# Fitting a minibinder to a charged helical surface

An exposed helix poses an awkward chemical problem for a binder. Its charged side chains are already well served by water, and its nonpolar ones lie scattered among them, so covering one kind means accommodating the other. The site considered here, on the 8-oxoguanine DNA glycosylase/AP lyase of Saccharolobus solfataricus, is such a surface.

Target sequence: MLRSLVQNPKVRARVLERVDEFRLNNLSNEEVWFRELTLCLLTANSSFISAYQALNCLGQKIYYANEEEIRNILKSCKYRFYNLKAKYIIMAREKVYGRLKEEIKPLADEDQQLARERLLNIKGIGMKEASHFLRNVGYFDLAIIDRHIIDFMRRIGAIGETNVKQLSKSLYISFENILKSIASNLNMSVGILDLFIWYKETNTIVK

Starting minibinder, 65 residues: MESIEELLRQIEEIERKHGGRSEASEMARRILEKGERVQPESPEVQEQLREILRHSLRWIRAFLR

Folding the sequences together gives this model.
């Protein structure tokens, strides 16, 4: 039970600030949506802090720089997977930049799970990355099941031991349903619960 | 529909009661600044933007001083 986690007014305000930033992202332009997607590409097999720093190093270059330039920036910024992720960023840009919001927002407004499925077509985007992206552009009904969330679920006894590096889709959905039940008992969406757990673990609001 | 100027007045009231900038007013100003960068292209989007900003000020007042 996370009762103490969600009772602190200042923590709640910091979480709700981030929630409202995501709601503003939903209304924002293609550059904002693609930047959030790029962040999620960078989180795969990396710490969030490393991904966030790498995104800041890249700045506006995600929109126009070639693969070599992106690779060199990521390397100089000490991002570990600079070869692979430079390739993935270019592939994502070529596949979706210019129509990402146009295609995803109408779909997500009707069915967030279908929008998540559509995003899986982007190289480097799995269930966790797609869920993270959708939350960061204002959709709160999907769980972002990373290592921190798995560890949390273990600590509270909601799941047994798991030693898989990556969840199958069926297991991901099973864990997501458990998290939705926990979030419902706390009168919040699972995407908001994620922010409380993150804040408790990192003392930061940015995810 | 409230204007950005009305929301700024509400932030200034928070600051006046505090005697200057506070954690609450700084948070409200950050949210307003992000909202100003949204360029609503329809009355529907403009209304959605306004509701987000009102929602933010409501919870800031509820949870911060």
């Amino acid at each position: 039970m996370l009762r103490s986690l969600v009772q602190n007014p200042k923590v709640r305000a910091r979480v709700l600030e981030r929630v409202d930033e995501f709601r503003l992202n939903n209304l924002s332009n293609e550059e904002v949506w693609f930047r959030e997607l790029t962040l999620c590409l960078l989180t795969a097999n990396s710490s969030f802090i490393s991904a966030y720093q790498a995104l800041n190093c890249l700045g506006q270059k995600i929109y126009y720089a070639n693969e070599e330039e992106i690779r060199n920036i990521l390397k100089s910024c000490k991002y570990r997977f600079y070869n692979l992720k430079a390739k993935y960023i270019i592939m994502a840009r070529e596949k979706v930049y210019g129509r990402l919001k146009e295609e995803i927002k109408p779909l997500a407004d009707e069915d967030q799970q279908l929008a998540r499925e559509r995003l899986l077509n982007i190289k480097g985007i799995g269930m966790k990355e797609a869920s993270h992206f959708l939350r960061n552009v204002g959709y709160f009904d999907l769980a972002i099941i990373d290592r921190h969330i798995i560890d949390f679920m273990r600590r509270i006894g909601a799941i047994g031991e798991t030693n898989v590096k990556q969840l199958s889709k069926s297991l991901y959905i099973s864990f997501e349903n458990i998290l939705k039940s926990i979030a419902s008992n706390l009168n919040m969406s699972v995407g908001i619960l994620d922010l409380f757990i993150w804040y408790k673990e990192t003392n930061t609001i940015v995810k | 529909m409230e204007s950005i100027e009305e929301l700024l007045r509400q932030i200034e009231e928070i600051e006046r009661k505090h005697g200057g900038r506070s954690e609450a007013s700084e948070m409200a100003r950050r949210i307003l600044e992000k909202g100003e960068r949204v360029q609503p292209e329809s009355p529907e989007v403009q209304e959605q933007l306004r509701e987000i900003l009102r929602h933010s000020l409501r919870w800031i007042r509820a949870f911060l001083r």

From helix 2 of the binder, E23 and R30 form salt bridges with target K10 and E17, while M27, I31 and K34 lie along the target helix. From helix 3, H55, S56 and W59 hydrogen-bond to target D20, and I52 rests against target L24 and L27. Binder V38, in the connecting loop, also meets target L27.

All structures and binding outcomes here are computational estimates, and none has been measured. Each mutant is made from, and compared with, the best design so far, called the incumbent.

## Helix 2 and the target's glutamates

The first mutant is R30→Y/K34→Y. Binder R30 pairs with target E17, while binder K34 lies against target E21 and L24 and hydrogen-bonds to N25. Predicted affinity after these changes stands far below that of the incumbent, and the starting design is kept. The mutant cannot be placed reliably on the target. Replacing two flexible cations with bulky rings probably suits this acidic patch poorly, though neither change is tested alone.

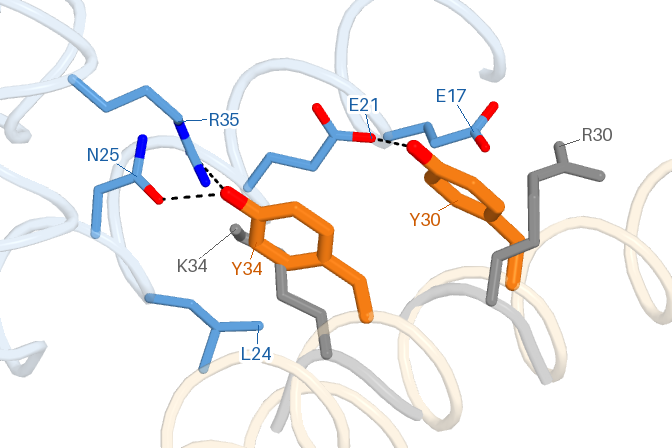
Binder R30→Y/K34→Y near target E17, E21, L24, N25 and R35, with old side chains gray, new ones orange and target residues blue. In every panel, a dashed line is a polar contact in that particular model; the text counts only contacts that most of the models share.

In E26→R/K34→M, the same lysine is replaced together with binder E26, which has no lasting contact with the target. This mutant's computed affinity probably rises above the incumbent's, and both changes are carried forward. Binder M34 still covers target E21 and L24 but lacks the bond to N25, and binder R26 finds no regular partner. New salt bridges join binder E23 to target R14 and binder R30 to target E21. The gain may reflect these bridges, a more nonpolar neighbor for target L24, or the removal of an acid near an acidic surface.

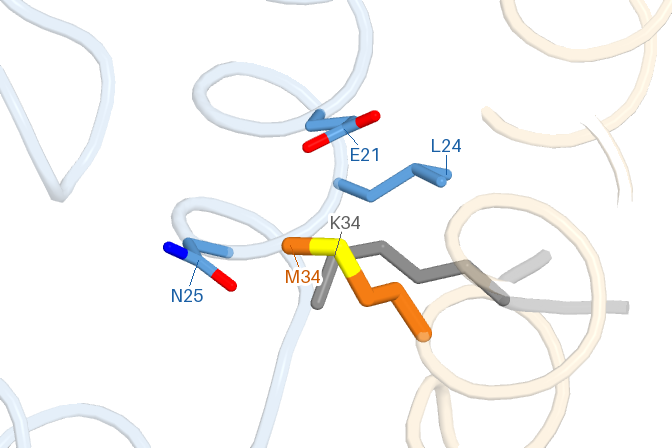
Binder K34→M beside target E21, L24 and N25.

M27→G/M34→K alters two binder methionines, the first resting on target R14 and E17, the second on target E21 and L24. Relative to the incumbent, the pair is predicted to disfavor complex formation, and it is dropped. Binder K34 recovers the bond to target N25 but sits near the like charge of target R35, while binder G27 only grazes target E17. Lost packing, glycine's low helix propensity and charge repulsion could each contribute.

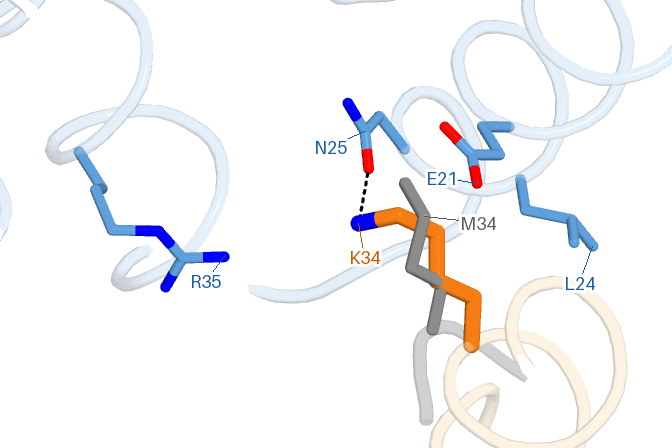
Binder M34→K among target E21, L24, N25 and R35.

## The middle and edges of the helical face

I52→M/R65→E combines a central change with a terminal one. Binder I52 nestles among target D20, R23 and L24, whereas binder R65 just brushes target K10. Modelled affinity stands far below the incumbent's, so neither change is kept. No dependable bound structure emerges to explain the result. Flexible methionine may fill the central space less well than branched isoleucine, but the charge reversal could also matter.

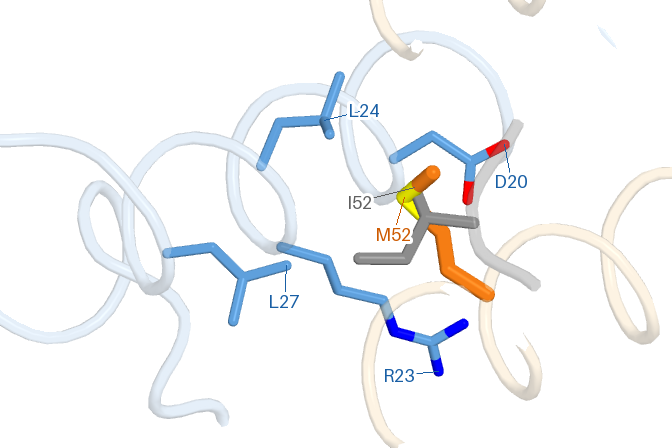
Binder I52→M with target D20, R23, L24 and L27.

M27→N/M34→Y returns to the binder methionines that cover target R14 and E17, and E21 and L24, respectively. The mutant's predicted affinity probably sinks far below that of the incumbent, which stays. Its placement on the target is uncertain. Asparagine is polar and a poor helix former, and tyrosine may be too bulky at binder position 34, but their effects cannot be separated.

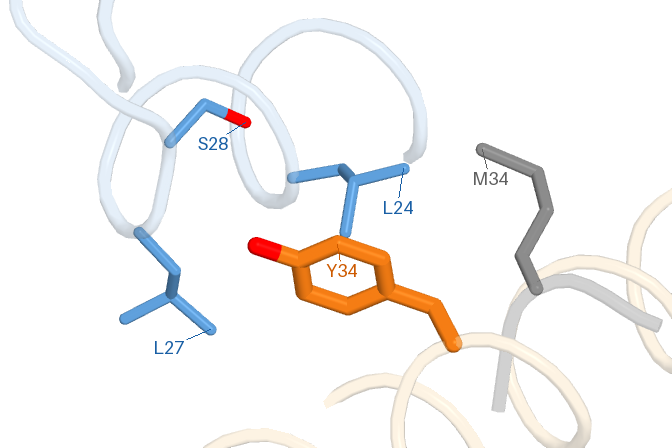
Binder M34→Y near target L24, L27 and S28, with the old binder superimposed on the new pose.

F63→L replaces a binder residue that leans on target K10 and R14 and makes a backbone hydrogen bond with K10. In the prediction, the change seems to leave complex formation about as favorable as for the incumbent, and it is not adopted. Leucine touches target K10, A13 and R14, while binder Q39 picks up contacts with target L27 and N29. An aromatic ring therefore appears dispensable here.

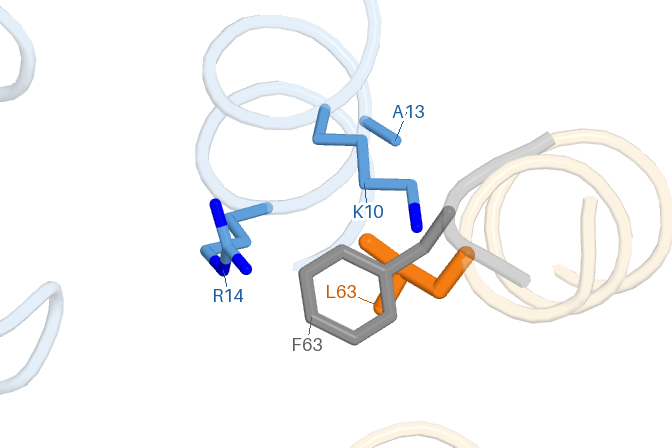
Binder F63→L beside target K10, A13 and R14.

## Around the target's leucines

In V38→Q/H55→Y, the original binder valine touches target L27 and the histidine hydrogen-bonds to target D20. Expected affinity after the changes stands far below the incumbent's, and both are discarded. Binder Q38 meets target L24 and bonds to S28, while binder Y55 lies on target L16 and D20 without the hydrogen bond. Binder I52 and S56 each lose an interaction with target D20 as well. The new contacts plausibly fail to repay a disturbed aspartate network and a polar group placed beside leucines.

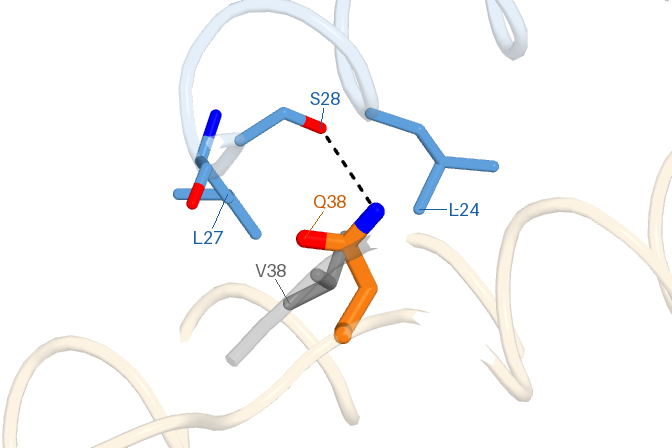
Binder V38→Q near target L24, L27 and S28.

M34→L varies only the binder side chain lying over target E21 and L24. This mutant's computed affinity probably stays level with the incumbent's, so methionine remains. Leucine covers the same two residues, suggesting that either aliphatic shape serves.

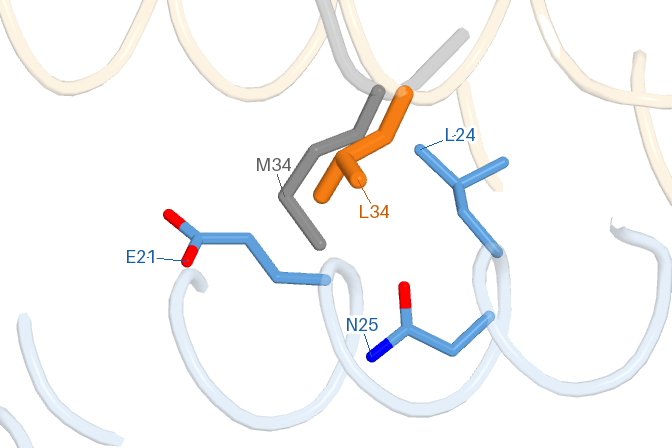
Binder M34→L with target E21, L24 and N25.

M34→K/L64→E changes that methionine along with binder L64, which makes only glancing contact with target K10. Relative to the incumbent, the pair is predicted to disfavor complex formation strongly, and it is set aside. There is no trustworthy arrangement from which to read new contacts. The leucine's slight contact does not explain so large a loss, although it might help support the binder's own fold.

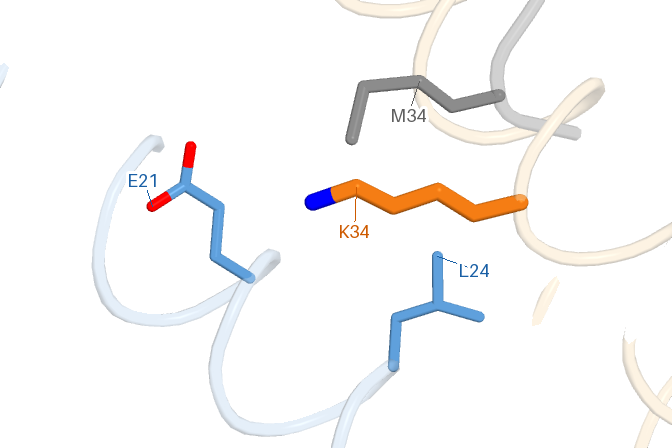
Binder M34→K near target E21 and L24, with the old binder overlaid on the new pose.

## The aromatic end of helix 3

F63→Y adds a hydroxyl to the binder ring beside target K10 and R14. Predicted affinity stands slightly above the incumbent's, and tyrosine is carried forward with R26 and M34. The new ring rests on target K10 and A13, without the earlier backbone hydrogen bond. A more polar ring may suit the edge of the interface, but the contacts offer no clear cause for the small gain.

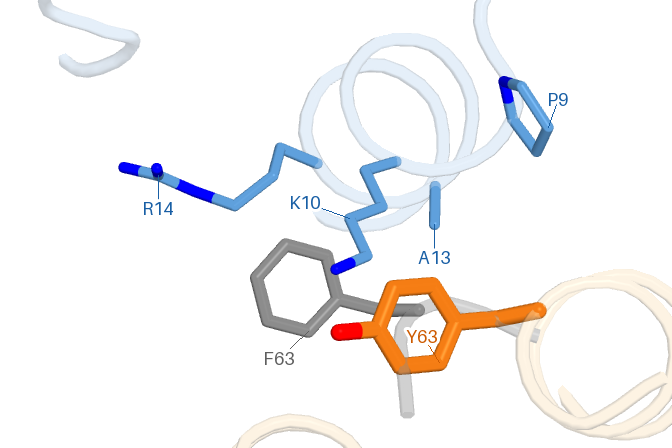
Binder F63→Y beside target P9, K10, A13 and R14.

W59→Q replaces the binder tryptophan that spans target A13, L16 and E17 and hydrogen-bonds to D20. The mutant's modelled affinity probably stays level with the incumbent's, and tryptophan is retained. Glutamine reaches the same surface but drops the bond to target D20, while binder R30 takes over from R26 in pairing with target E17. Neither the large ring nor its hydrogen bond appears essential, perhaps because the aspartate has other partners.

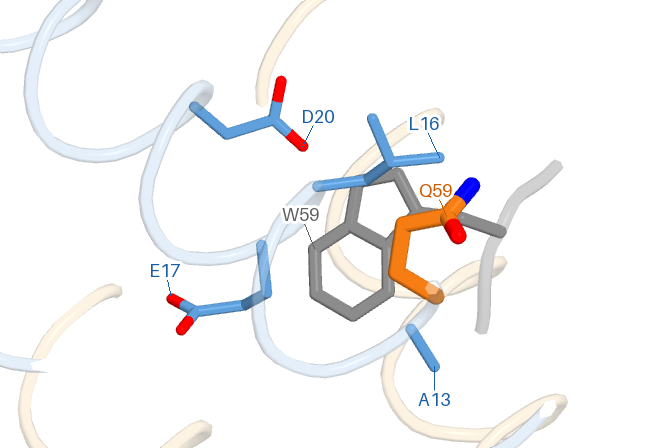
Binder W59→Q with target A13, L16, E17 and D20.

## Helix 2 and the adjoining loop

In M27→A/M34→K, the first binder methionine now touches only target E17, and the second still covers target E21 and L24. Relative to the incumbent, the pair seems to leave predicted complex formation unaffected, and it is not kept. Alanine maintains contact with target E17, lysine bonds to target N25 close to R35, and binder R30 gains a salt bridge to target E17. Unlike glycine in the earlier, similar pair, alanine may preserve enough packing and helical stability.

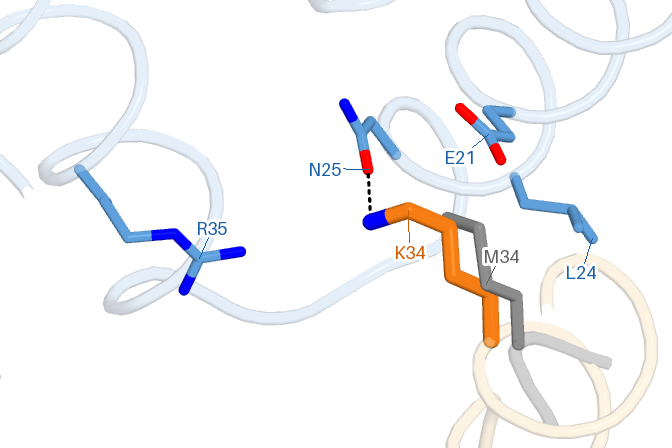
Binder M34→K near target E21, L24, N25 and R35.

M34→K/V38→I makes the same change over target E21 and L24 and enlarges the binder valine that touches target L27. Computed affinity stands slightly above the incumbent's, and this mutant takes its place. Binder I38 reaches both target L24 and L27, binder K34 bonds to target N25, and binder R30 pairs with target E17. Fuller coverage of the leucines is a plausible reason, though isoleucine is never tested alone.

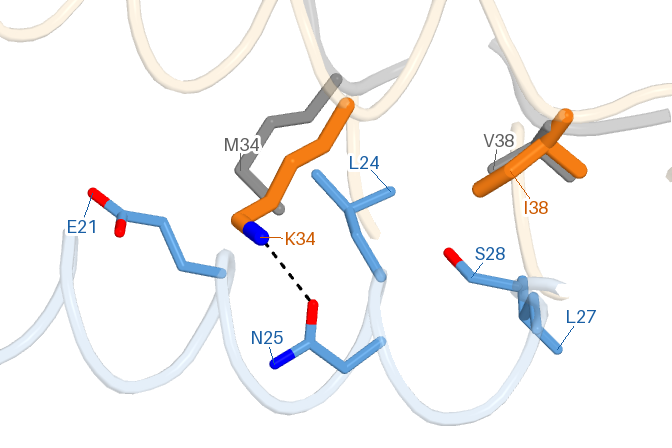
Binder M34→K/V38→I among target E21, L24, N25, L27 and S28.

M27→G removes a binder side chain that now stretches across target A13, R14 and E17. The mutant's predicted affinity probably sinks far below the incumbent's, so methionine stays. Glycine scarcely reaches target E17, and binder R30 and K34 both lose interactions with target E21. Since alanine was tolerated in a paired change, the cause may be a loosened helix or the complete absence of a side chain, more than any need for methionine itself.

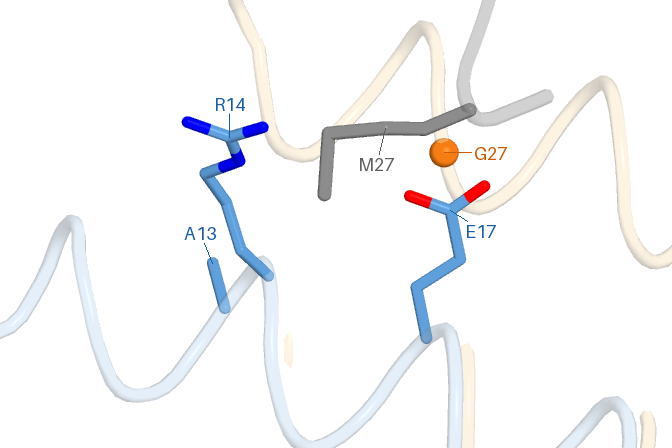
Binder M27→G beside target A13, R14 and E17.

## The interface as a whole

The best design comes from the M34→K/V38→I mutant and is predicted to bind far better than the start, with a confidently modelled interface. Because lysine has returned to position 34, its net changes are E26→R/V38→I/F63→Y.

Final sequence: MESIEELLRQIEEIERKHGGRSEASRMARRILEKGERIQPESPEVQEQLREILRHSLRWIRAYLR

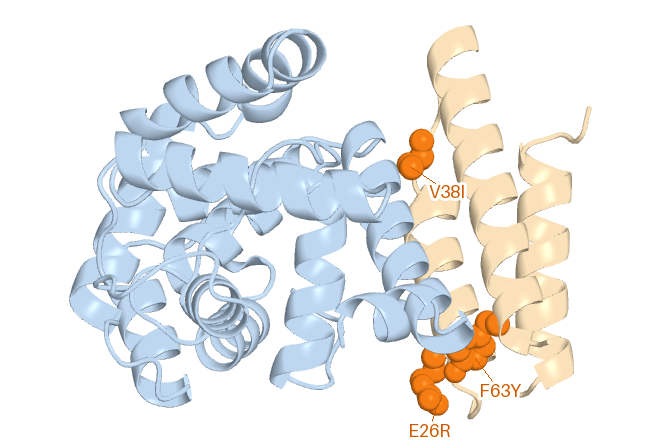
The final complex, with the target pale blue, the binder pale orange and side chains that differ from the start as orange spheres.

The predictions favor a binder that answers each part of the target helix in kind. Branched nonpolar residues at binder positions 38 and 52 cover target L24 and L27, while binder H55 and S56 offer hydrogen bonds to target D20. Binder R30 pairs with target E17 and E21, and binder E23 with target R14. These preferences rest on modelled contacts and paired changes, as does the case for binder R26, which has no steady partner in the final complex.

Other binder positions allow more latitude. Position 34 accepts methionine, leucine or, in suitable company, lysine; 59 accepts tryptophan or glutamine; and 63 accepts phenylalanine or leucine, with a slight preference for tyrosine. Position 27 appears to need a helix-favoring side chain such as methionine or alanine. The predictions argue most directly against glycine there. With less certainty about the individual culprits, they also disfavor the combinations that bring tyrosine to 30, 34 or 55, asparagine to 27, glutamine to 38, methionine to 52, or glutamate to the binder's C-terminal end.